Reshaping a minibinder against a Bacteroidota glycosyltransferase

The surface this binder covers on its target, a glycosyltransferase from Bacteroidota, is a largely hydrophobic stretch of beta strands with a helix alongside. The binder, 63 residues long, meets it with three strands and a helix of its own. All structures and outcomes here are computed predictions, and none comes from an experiment.

The target sequence, which may be one domain of the enzyme, is: MQHISDNIQFSVLMPVYNQASFIRRAIASLMMQTYPCFELIIINDGSTDCTEQFITDYLEDKRVAYIKNETNQGLGQALNRGIDAAKYPYIAYLPCV

The starting binder is: RRIYFVALDRENKTAEVFYLDEGGVRYIERFSVDDDDIEELLELLFEAESAEEAERRVNERFR

Predicted starting complex, target first:
């Protein structure tokens, strides 16, 4: 018997492309959640604005993983890269919007 | 805010959809998905405003 419990661990996917204006707010909203059992996988899909610079501020948090496409490959490819990197079986999606 | 999430079994190409709210984790549905369908699944779930809407959208698209 498996209780659905507070220890479920999520891999949260955040694909981003040219979202410098929103990326810090999006990351902050997750980091303020009271549920502690997650990793955040940020997939920078070839941004050309300052998005990467803002992501860098969060990489010291060990819950944060970073994947960078050199050029924009599209949302589906970015999500699949995040899924391939996920270390937990439960996938949540948090777009940067 | 209600958090919708999925458990993916990529070997068997299936997904189970859940949500988390104040009452705990709730199960919605299990269905088949290809890698190509995952983007649409996640977008449908992100935009749903209720569990009933999430279930309806998934069943309409992936039933």
């Amino acid at each position: 018997m498996q209780h659905i419990s507070d220890n479920i661990q999520f891999s949260v996917l955040m694909p981003v492309y040219n979202q410098a204006s929103f990326i810090r707010r999006a990351i902050a909203s997750l980091m303020m959640q009271t549920y502690p059992c997650f990793e955040l996988i940020i997939i920078n899909d070839g941004s050309t604005d300052c998005t990467e610079q803002f992501i860098t501020d969060y990489l010291e948090d060990k819950r944060v993983a970073y994947i960078k496409n050199e050029t924009n490959q599209g949302l589906g490819q970015a999500l699949n890269r995040g899924i391939d990197a996920a270390k937990y079986p439960y996938i949540a999606y948090l777009p940067c919007v | 805010r209600r958090i919708y999430f999925v458990a993916l079994d990529r070997e068997n190409k299936t997904a189970e959809v859940f949500y988390l709210d104040e009452g705990g984790v709730r199960y919605i549905e299990r269905f088949s998905v290809d890698d190509d369908d995952i983007e649409e699944l996640l977008e449908l779930l992100f935009e749903a405003e209720s569990a009933e809407e999430a279930e309806r959208r998934v069943n309409e698209r992936f039933r």

At the outset, the binder's first strand pairs with the target strand around Ile91, while its helix lies across the target's Leu75, Leu79, Ile83 and Tyr93. Each step alters the running best, initially the starting design, and is compared with it. Changed residues always belong to the binder.

What does Arg10Trp do? The binder's Arg10 sits in a loop, leaning on the target's Ile83 and forming a salt bridge with its Asp84.

Result: The variant ranks far lower and cannot be placed reliably on the target. Tryptophan has no charge to offer Asp84, and its bulky rings may fit poorly there.

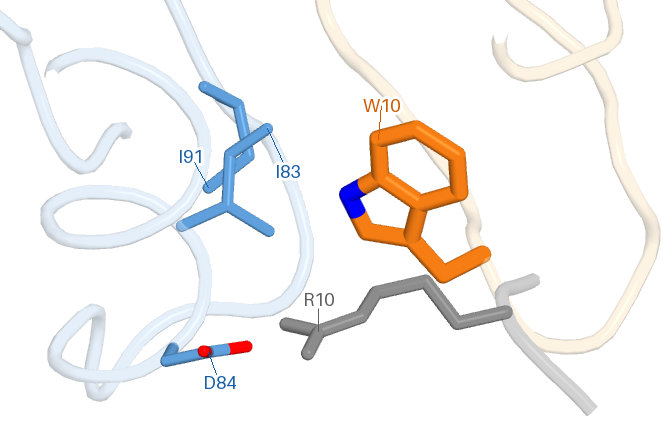
Arg10Trp near the target's Ile83, Asp84 and Ile91, with the old side chain gray, the new one orange and target residues blue. The close-ups each come from a single predicted structure, whose polar contacts are dashed; the text goes by what most predictions agree on, which may be fewer bonds.

How does Ile38Val fare? Ile38, in the binder's helix, rests against the target's Ile83.

Result: It scores below the starting design, and its position on the target becomes uncertain. Valine is smaller and less suited to helices, so it may support this part of the binder less well.

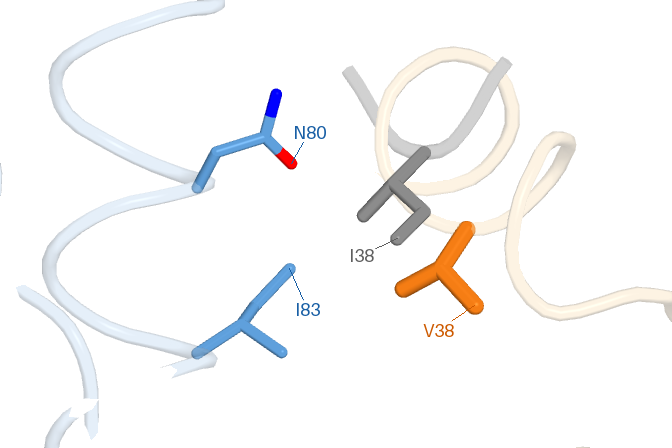
Ile38Val beside the target's Asn80 and Ile83.

What about Leu8Tyr, Phe18Val and Leu42Asp together? Leu8, on the binder's first strand, touches the target's Ile83 and Ile91. Phe18, on the second, meets the target's Tyr90, and the helix residue Leu42 contacts the target's Leu79 and Tyr93.

Result: The trio is predicted to impair binding severely, and no dependable arrangement emerges. Putting aspartate's charge against a greasy patch is a plausible cause, though any of the changes could contribute.

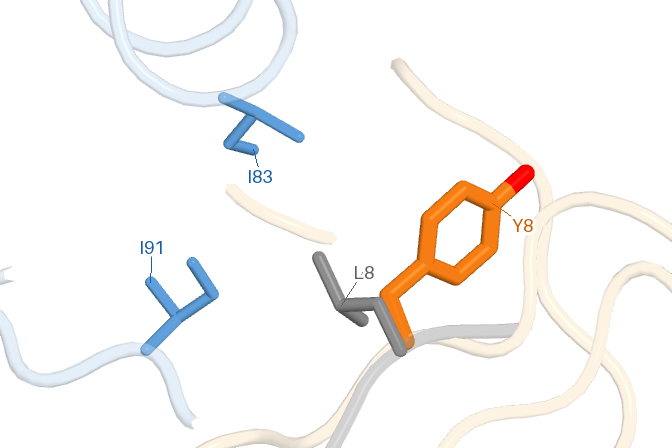
Leu8Tyr, overlaid on the earlier pose, with the target's Ile83 and Ile91.

Where does Phe5Thr lead? The ring of Phe5, on the binder's first strand, nestles among the target's Phe10, Tyr90 and Ala92.

Result: This change is predicted to diminish binding sharply, leaving the complex ill-defined. A small, polar threonine probably cannot fill the space beside those aromatic target residues.

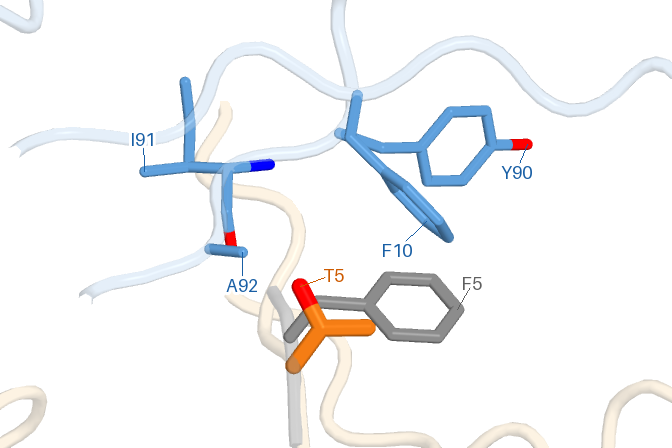
Phe5Thr, overlaid on the earlier pose, with the target's Phe10, Tyr90, Ile91 and Ala92.

How does Arg10Phe compare? Again the change replaces the loop arginine that reaches the target's Ile83 and Asp84.

Result: The design scores far below the running best, with no trustworthy placement. As with tryptophan, a hydrophobic ring seems a poor neighbor for the target's acidic Asp84.

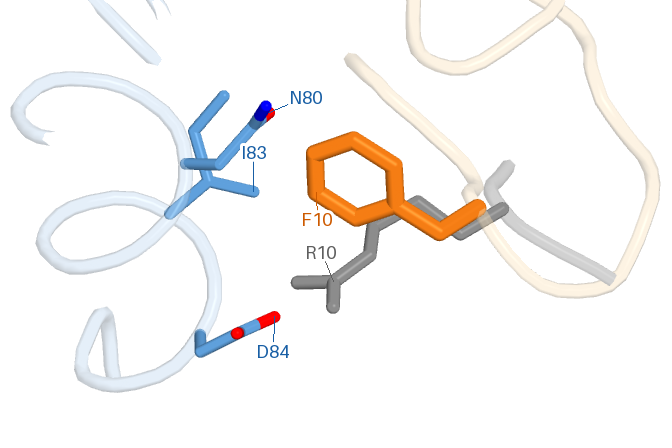
Arg10Phe, overlaid on the earlier pose, with the target's Asn80, Ile83 and Asp84.

What happens with Glu39Pro? Glu39, in the binder's helix, lies against the target's Leu75 and Leu79 and hydrogen bonds to the backbone of its Gly76.

Result: Proline is predicted to boost binding, and this variant becomes the running best. Pro39 sits against the target's Gly76, Leu79 and Asn80. The binder's Leu42 also reaches the target's Ile91, while its Leu20 leaves the target's Phe10. A compact, uncharged ring may nestle against the target helix well enough to outweigh the lost hydrogen bond.

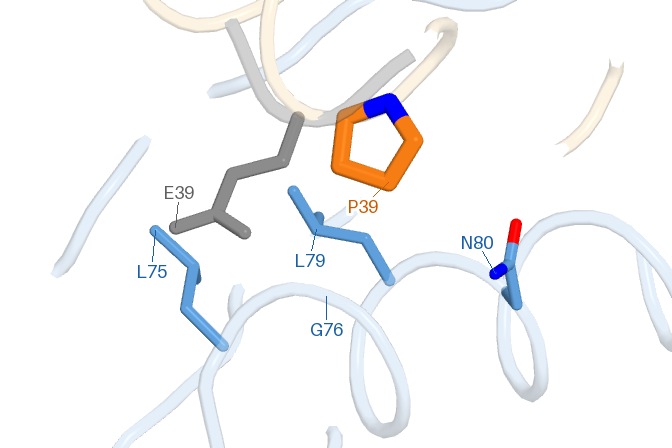
Glu39Pro with the target's Leu75, Gly76, Leu79 and Asn80.

What is the effect of Phe18Met? The binder's Phe18 extends from the second strand to the target's Tyr90.

Result: The variant ranks much lower, and the prediction does not settle on a complex. Flexible methionine may be a weak substitute for a flat ring, either at the interface or in supporting the binder's own sheet.

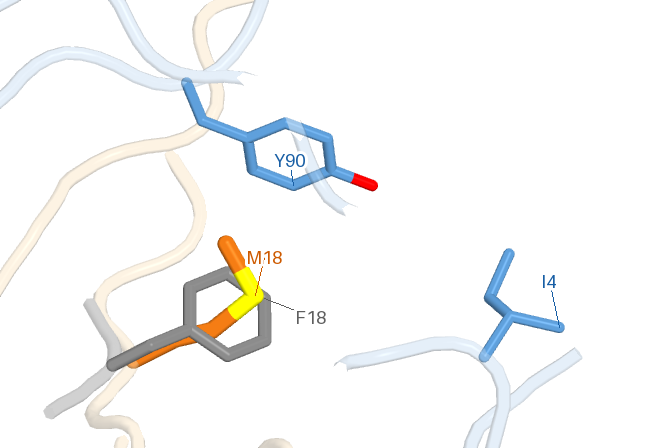
Phe18Met with the target's Ile4 and Tyr90.

What does Ala7Arg bring? Ala7, on the binder's first strand, touches the target's Tyr90.

Result: It scores above the running best and is carried forward. Arg7 lies along the target's Pro89 and Tyr90 and hydrogen bonds to the latter, although the binder's Phe18 loses touch with that tyrosine. Arginine's long stem and polar tip probably engage more of this surface than a methyl group can.

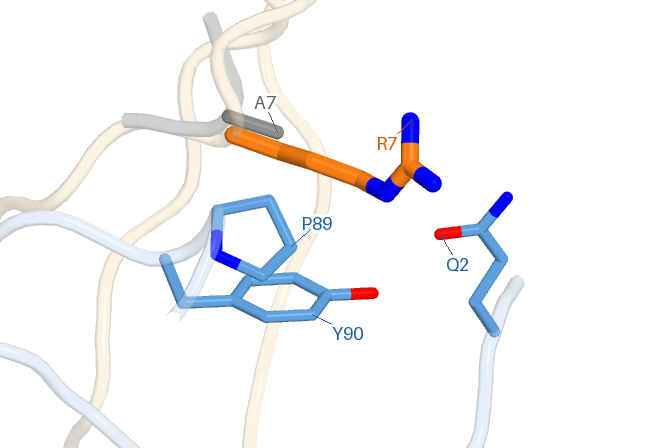
Ala7Arg with the target's Gln2, Pro89 and Tyr90.

How about Glu49Arg? Glu49 lies in a binder loop and makes no lasting contact with the target.

Result: The ranking is essentially unchanged, so the running best stands. Arg49 also stays clear of the target, which likely explains why reversing the charge matters so little.

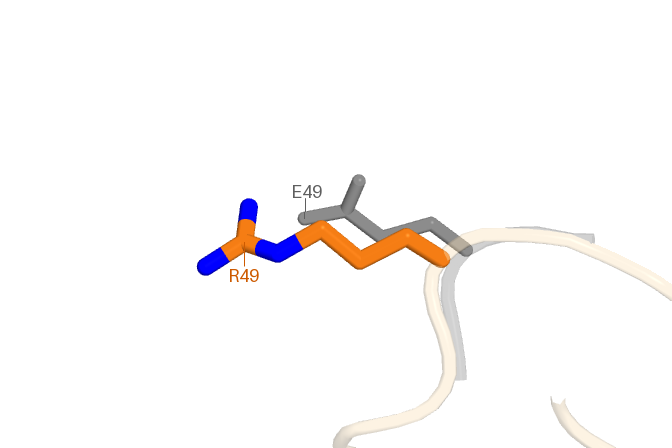
Glu49Arg, with no target residue near enough to be drawn.

What comes of Leu8Trp, Val25Ala and Glu43Ala? The binder's Leu8 now touches the target's Ile91 and shares a backbone hydrogen bond with its Pro89. Val25, on the third strand, meets the target's Ile4, and Glu43, in the helix, meets the target's Leu75.

Result: Predicted binding is greatly diminished, and the binder finds no convincing position. Tryptophan may crowd the paired strands while the alanines give up contact area, but these effects cannot be separated.

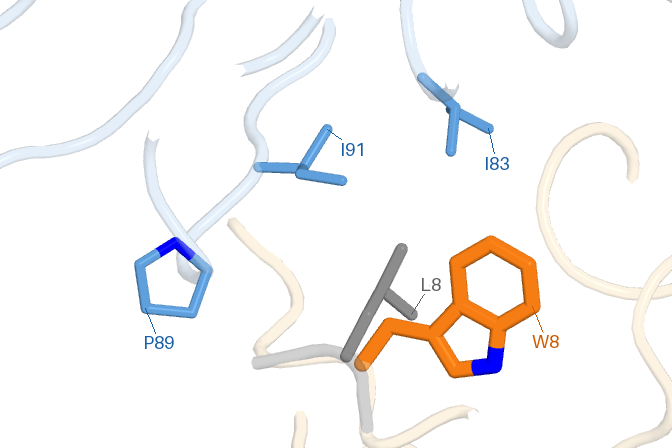
Leu8Trp with the target's Ile83, Pro89 and Ile91.

How do Arg7His, Arg10His and Leu42Ile play out? The binder's Arg7 contacts the target's Pro89 and hydrogen bonds to its Tyr90. Arg10 engages the target's Ile83 and Asp84, and Leu42 rests on the target's Ile91 and Tyr93.

Result: This combination scores well below the running best. His7 keeps both neighbors without the hydrogen bond, while His10 only grazes Ile83 and forms no salt bridge. Ile42 trades Ile91 for the target's Leu79 and Ile83, and the binder's Pro39 loses Leu79. Lost polar contacts and a reseated helix could both play a part.

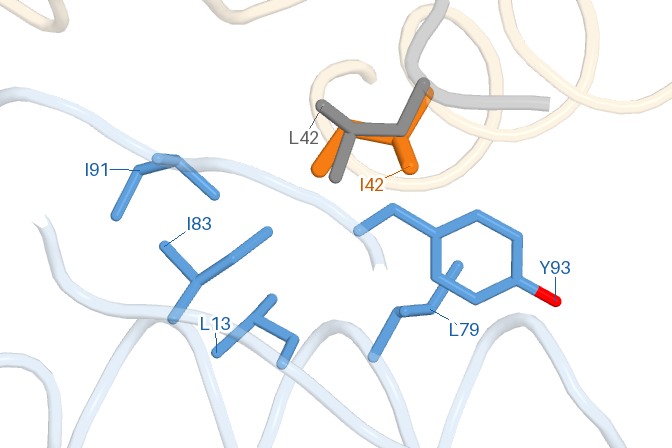
Leu42Ile with the target's Leu13, Leu79, Ile83, Ile91 and Tyr93.

What follows from Val6Ala, Arg10His and Val25Leu? Val6, on the binder's first strand, meets the target's Ile91 through both side chain and backbone. Arg10 still reaches the target's Ile83 and Asp84, and Val25 the target's Ile4.

Result: The set is predicted to improve binding and becomes the running best. Ala6 keeps just the backbone hydrogen bond, His10 again only brushes Ile83, and Leu25 spreads across the target's Ile4, Ile8 and Tyr90. That wider hydrophobic contact may help, although no change is tested alone. The salt bridge is evidently dispensable here, so its loss alone is unlikely to explain the earlier setbacks at position 10.

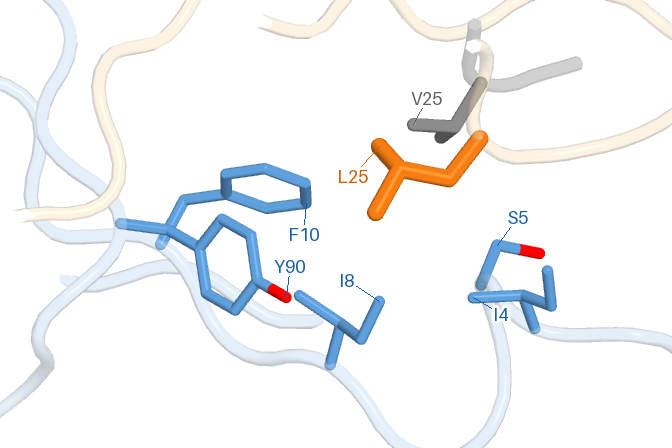
Val25Leu with the target's Ile4, Ser5, Ile8, Phe10 and Tyr90.

What do His10Arg, Phe18Tyr, Tyr27Phe and Ile38Phe do together? The binder's His10 skims the target's Ile83, and Ile38 rests against that same residue. Phe18 is back on the target's Tyr90, while Tyr27, on the third strand, has no consistent target partner.

Result: The variant ranks higher, and all four changes are kept. Arg10 regains the salt bridge to the target's Asp84 and adds a hydrogen bond to its Asn80. Tyr18 stays on Tyr90, Phe27 remains off the interface, and Phe38 touches Ile83 only lightly. The polar contacts are an appealing explanation, but the credit belongs to the group.

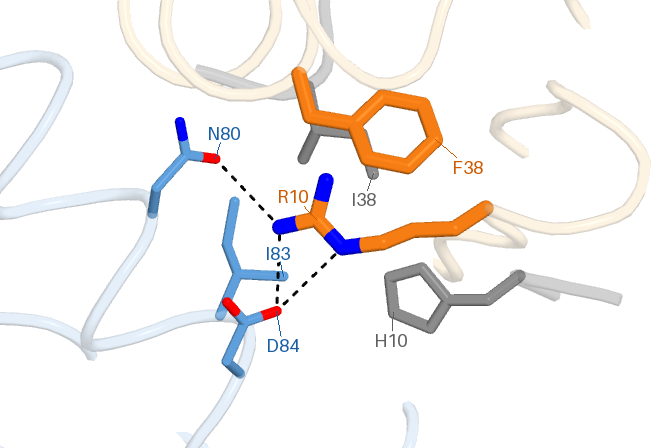
His10Arg and Ile38Phe with the target's Asn80, Ile83 and Asp84.

How do Ala6Ile, Arg7Ile, Leu20Met and Phe46Trp fare? The binder's Ala6 pairs with the backbone of the target's Ile91, and Arg7 lies on the target's Pro89 and Tyr90. Leu20, on the second strand, touches the target's Phe10, and Phe46, in the helix, covers the target's Tyr93, Leu94 and Pro95.

Result: Together they are predicted to impair binding heavily, with no credible complex. Extra bulk at positions 6 and 46 or the loss of arginine's reach could be responsible, but no cause is isolated.

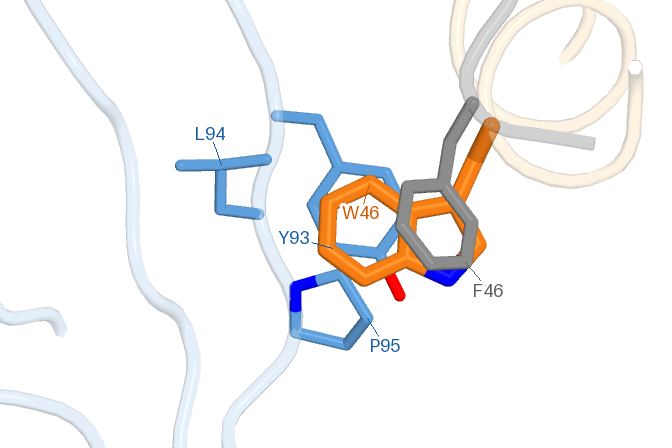
Phe46Trp, overlaid on the earlier pose, with the target's Tyr93, Leu94 and Pro95.

What about Phe5Ala, Ala6Met, Arg7Tyr and Leu20Glu? The binder's Phe5 now contacts the target's Phe10, Tyr90, Ile91 and Ala92. Ala6 bonds to the backbone of the target's Ile91, Arg7 meets its Pro89 and Tyr90, and Leu20 meets its Phe10.

Result: The design ranks far lower, and the binder moves on the target. Ala5 hardly reaches Ile91, Glu20 drifts out of contact, and the binder's Arg10 loses its polar bonds. Tyr7 keeps its neighbors, while Met6 holds the backbone bond and adds the target's Ile83. Stripping hydrophobic cover from around the target's Phe10 is a likely contributor, consistent with Phe5Thr.

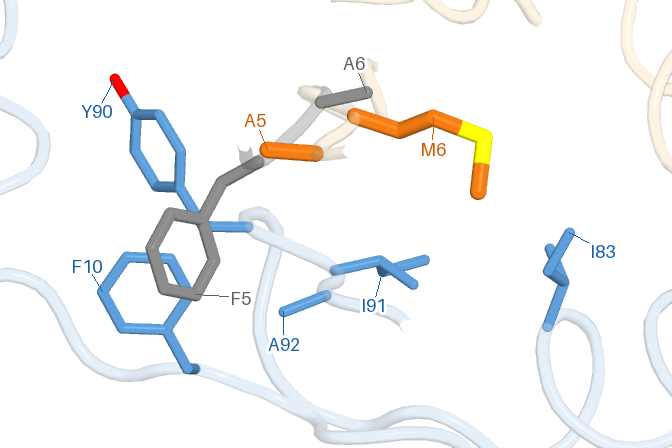
Ala6Met and Phe5Ala with the target's Phe10, Ile83, Tyr90, Ile91 and Ala92.

What does Phe46Gly do? It removes the binder helix's ring from the target's Tyr93, Leu94 and Pro95.

Result: The variant scores about level with the running best, which stays in place. Gly46 makes only faint contact with Tyr93 and Pro95, while the binder's Phe38 and Pro39 settle onto the target's Ile83. That adjustment may compensate, or the ring may contribute less than its contacts suggest.

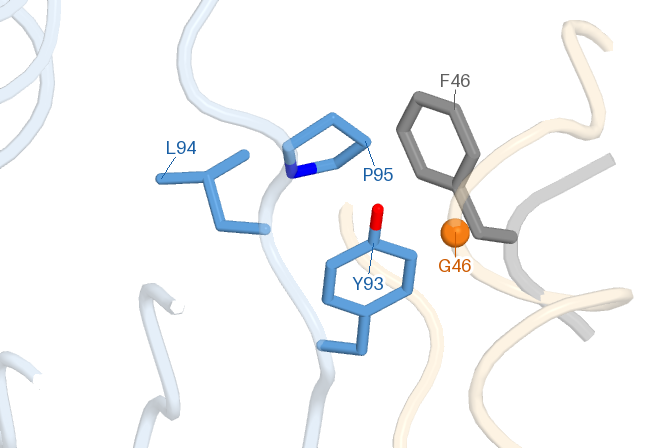
Phe46Gly with the target's Tyr93, Leu94 and Pro95.

Where do Leu20Phe, Leu25Pro and Ser32Pro lead? The binder's Leu20 touches the target's Phe10, and Leu25 spans the target's Ile8, Phe10 and Tyr90. Ser32, on the third strand, is away from the interface.

Result: These changes are predicted to diminish binding substantially. Phe20 turns to the target's Tyr35, Pro25 keeps only Ile8, and Pro32 stays out of contact. The binder's Phe5 also loses the target's Phe10 and Ile91. Proline lacks the backbone hydrogen that strand pairing uses, so two in one strand may distort the binder's sheet.

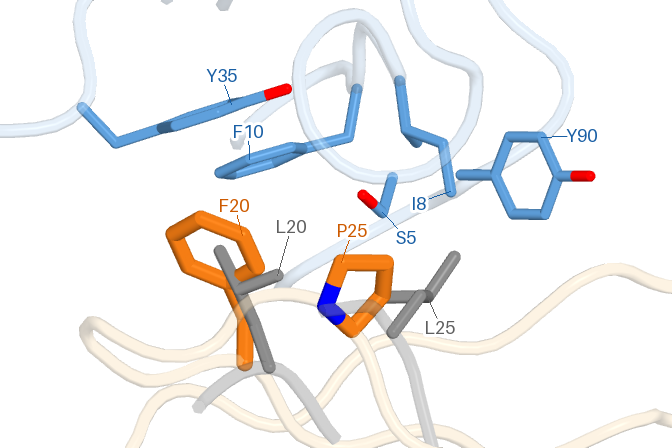
Leu25Pro and Leu20Phe with the target's Ser5, Ile8, Phe10, Tyr35 and Tyr90.

The overall best is the design from the step that restores Arg10. It ranks far higher than the start, has a confidently predicted interface, and carries Val6Ala, Ala7Arg, Phe18Tyr, Val25Leu, Tyr27Phe, Ile38Phe and Glu39Pro.

Its sequence is: RRIYFARLDRENKTAEVYYLDEGGLRFIERFSVDDDDFPELLELLFEAESAEEAERRVNERFR

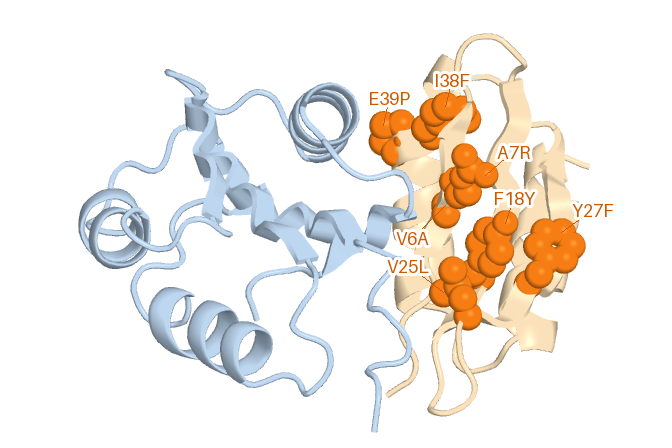
The whole final complex, with the target pale blue, the binder pale orange and side chains that differ from the start shown as orange spheres.

For this target, the predictions favor a binder strand paired with the target's Ile91 through the backbone of position 6, where alanine suffices. Beside it, they favor phenylalanine at binder position 5 against the target's Phe10 and Tyr90, arginine at 7 along its Pro89 and Tyr90, and an aromatic ring at 18. Against the target helix, they favor proline at binder position 39 and arginine at 10, near the target's Asn80 and Asp84, though histidine can be tolerated at 10. Leucines at binder positions 8, 20, 25 and 42 complete the hydrophobic face, but the evidence for them comes only from combined changes. Position 46 can lose its ring, and 49 can reverse its charge, with little predicted effect.

The predictions disfavor small side chains at binder position 5, hydrophobic rings at 10, methionine at 18 and valine at 38. More tentatively, they argue against large rings at 8, acidic residues at 20 or 42, and prolines in the binder's third strand.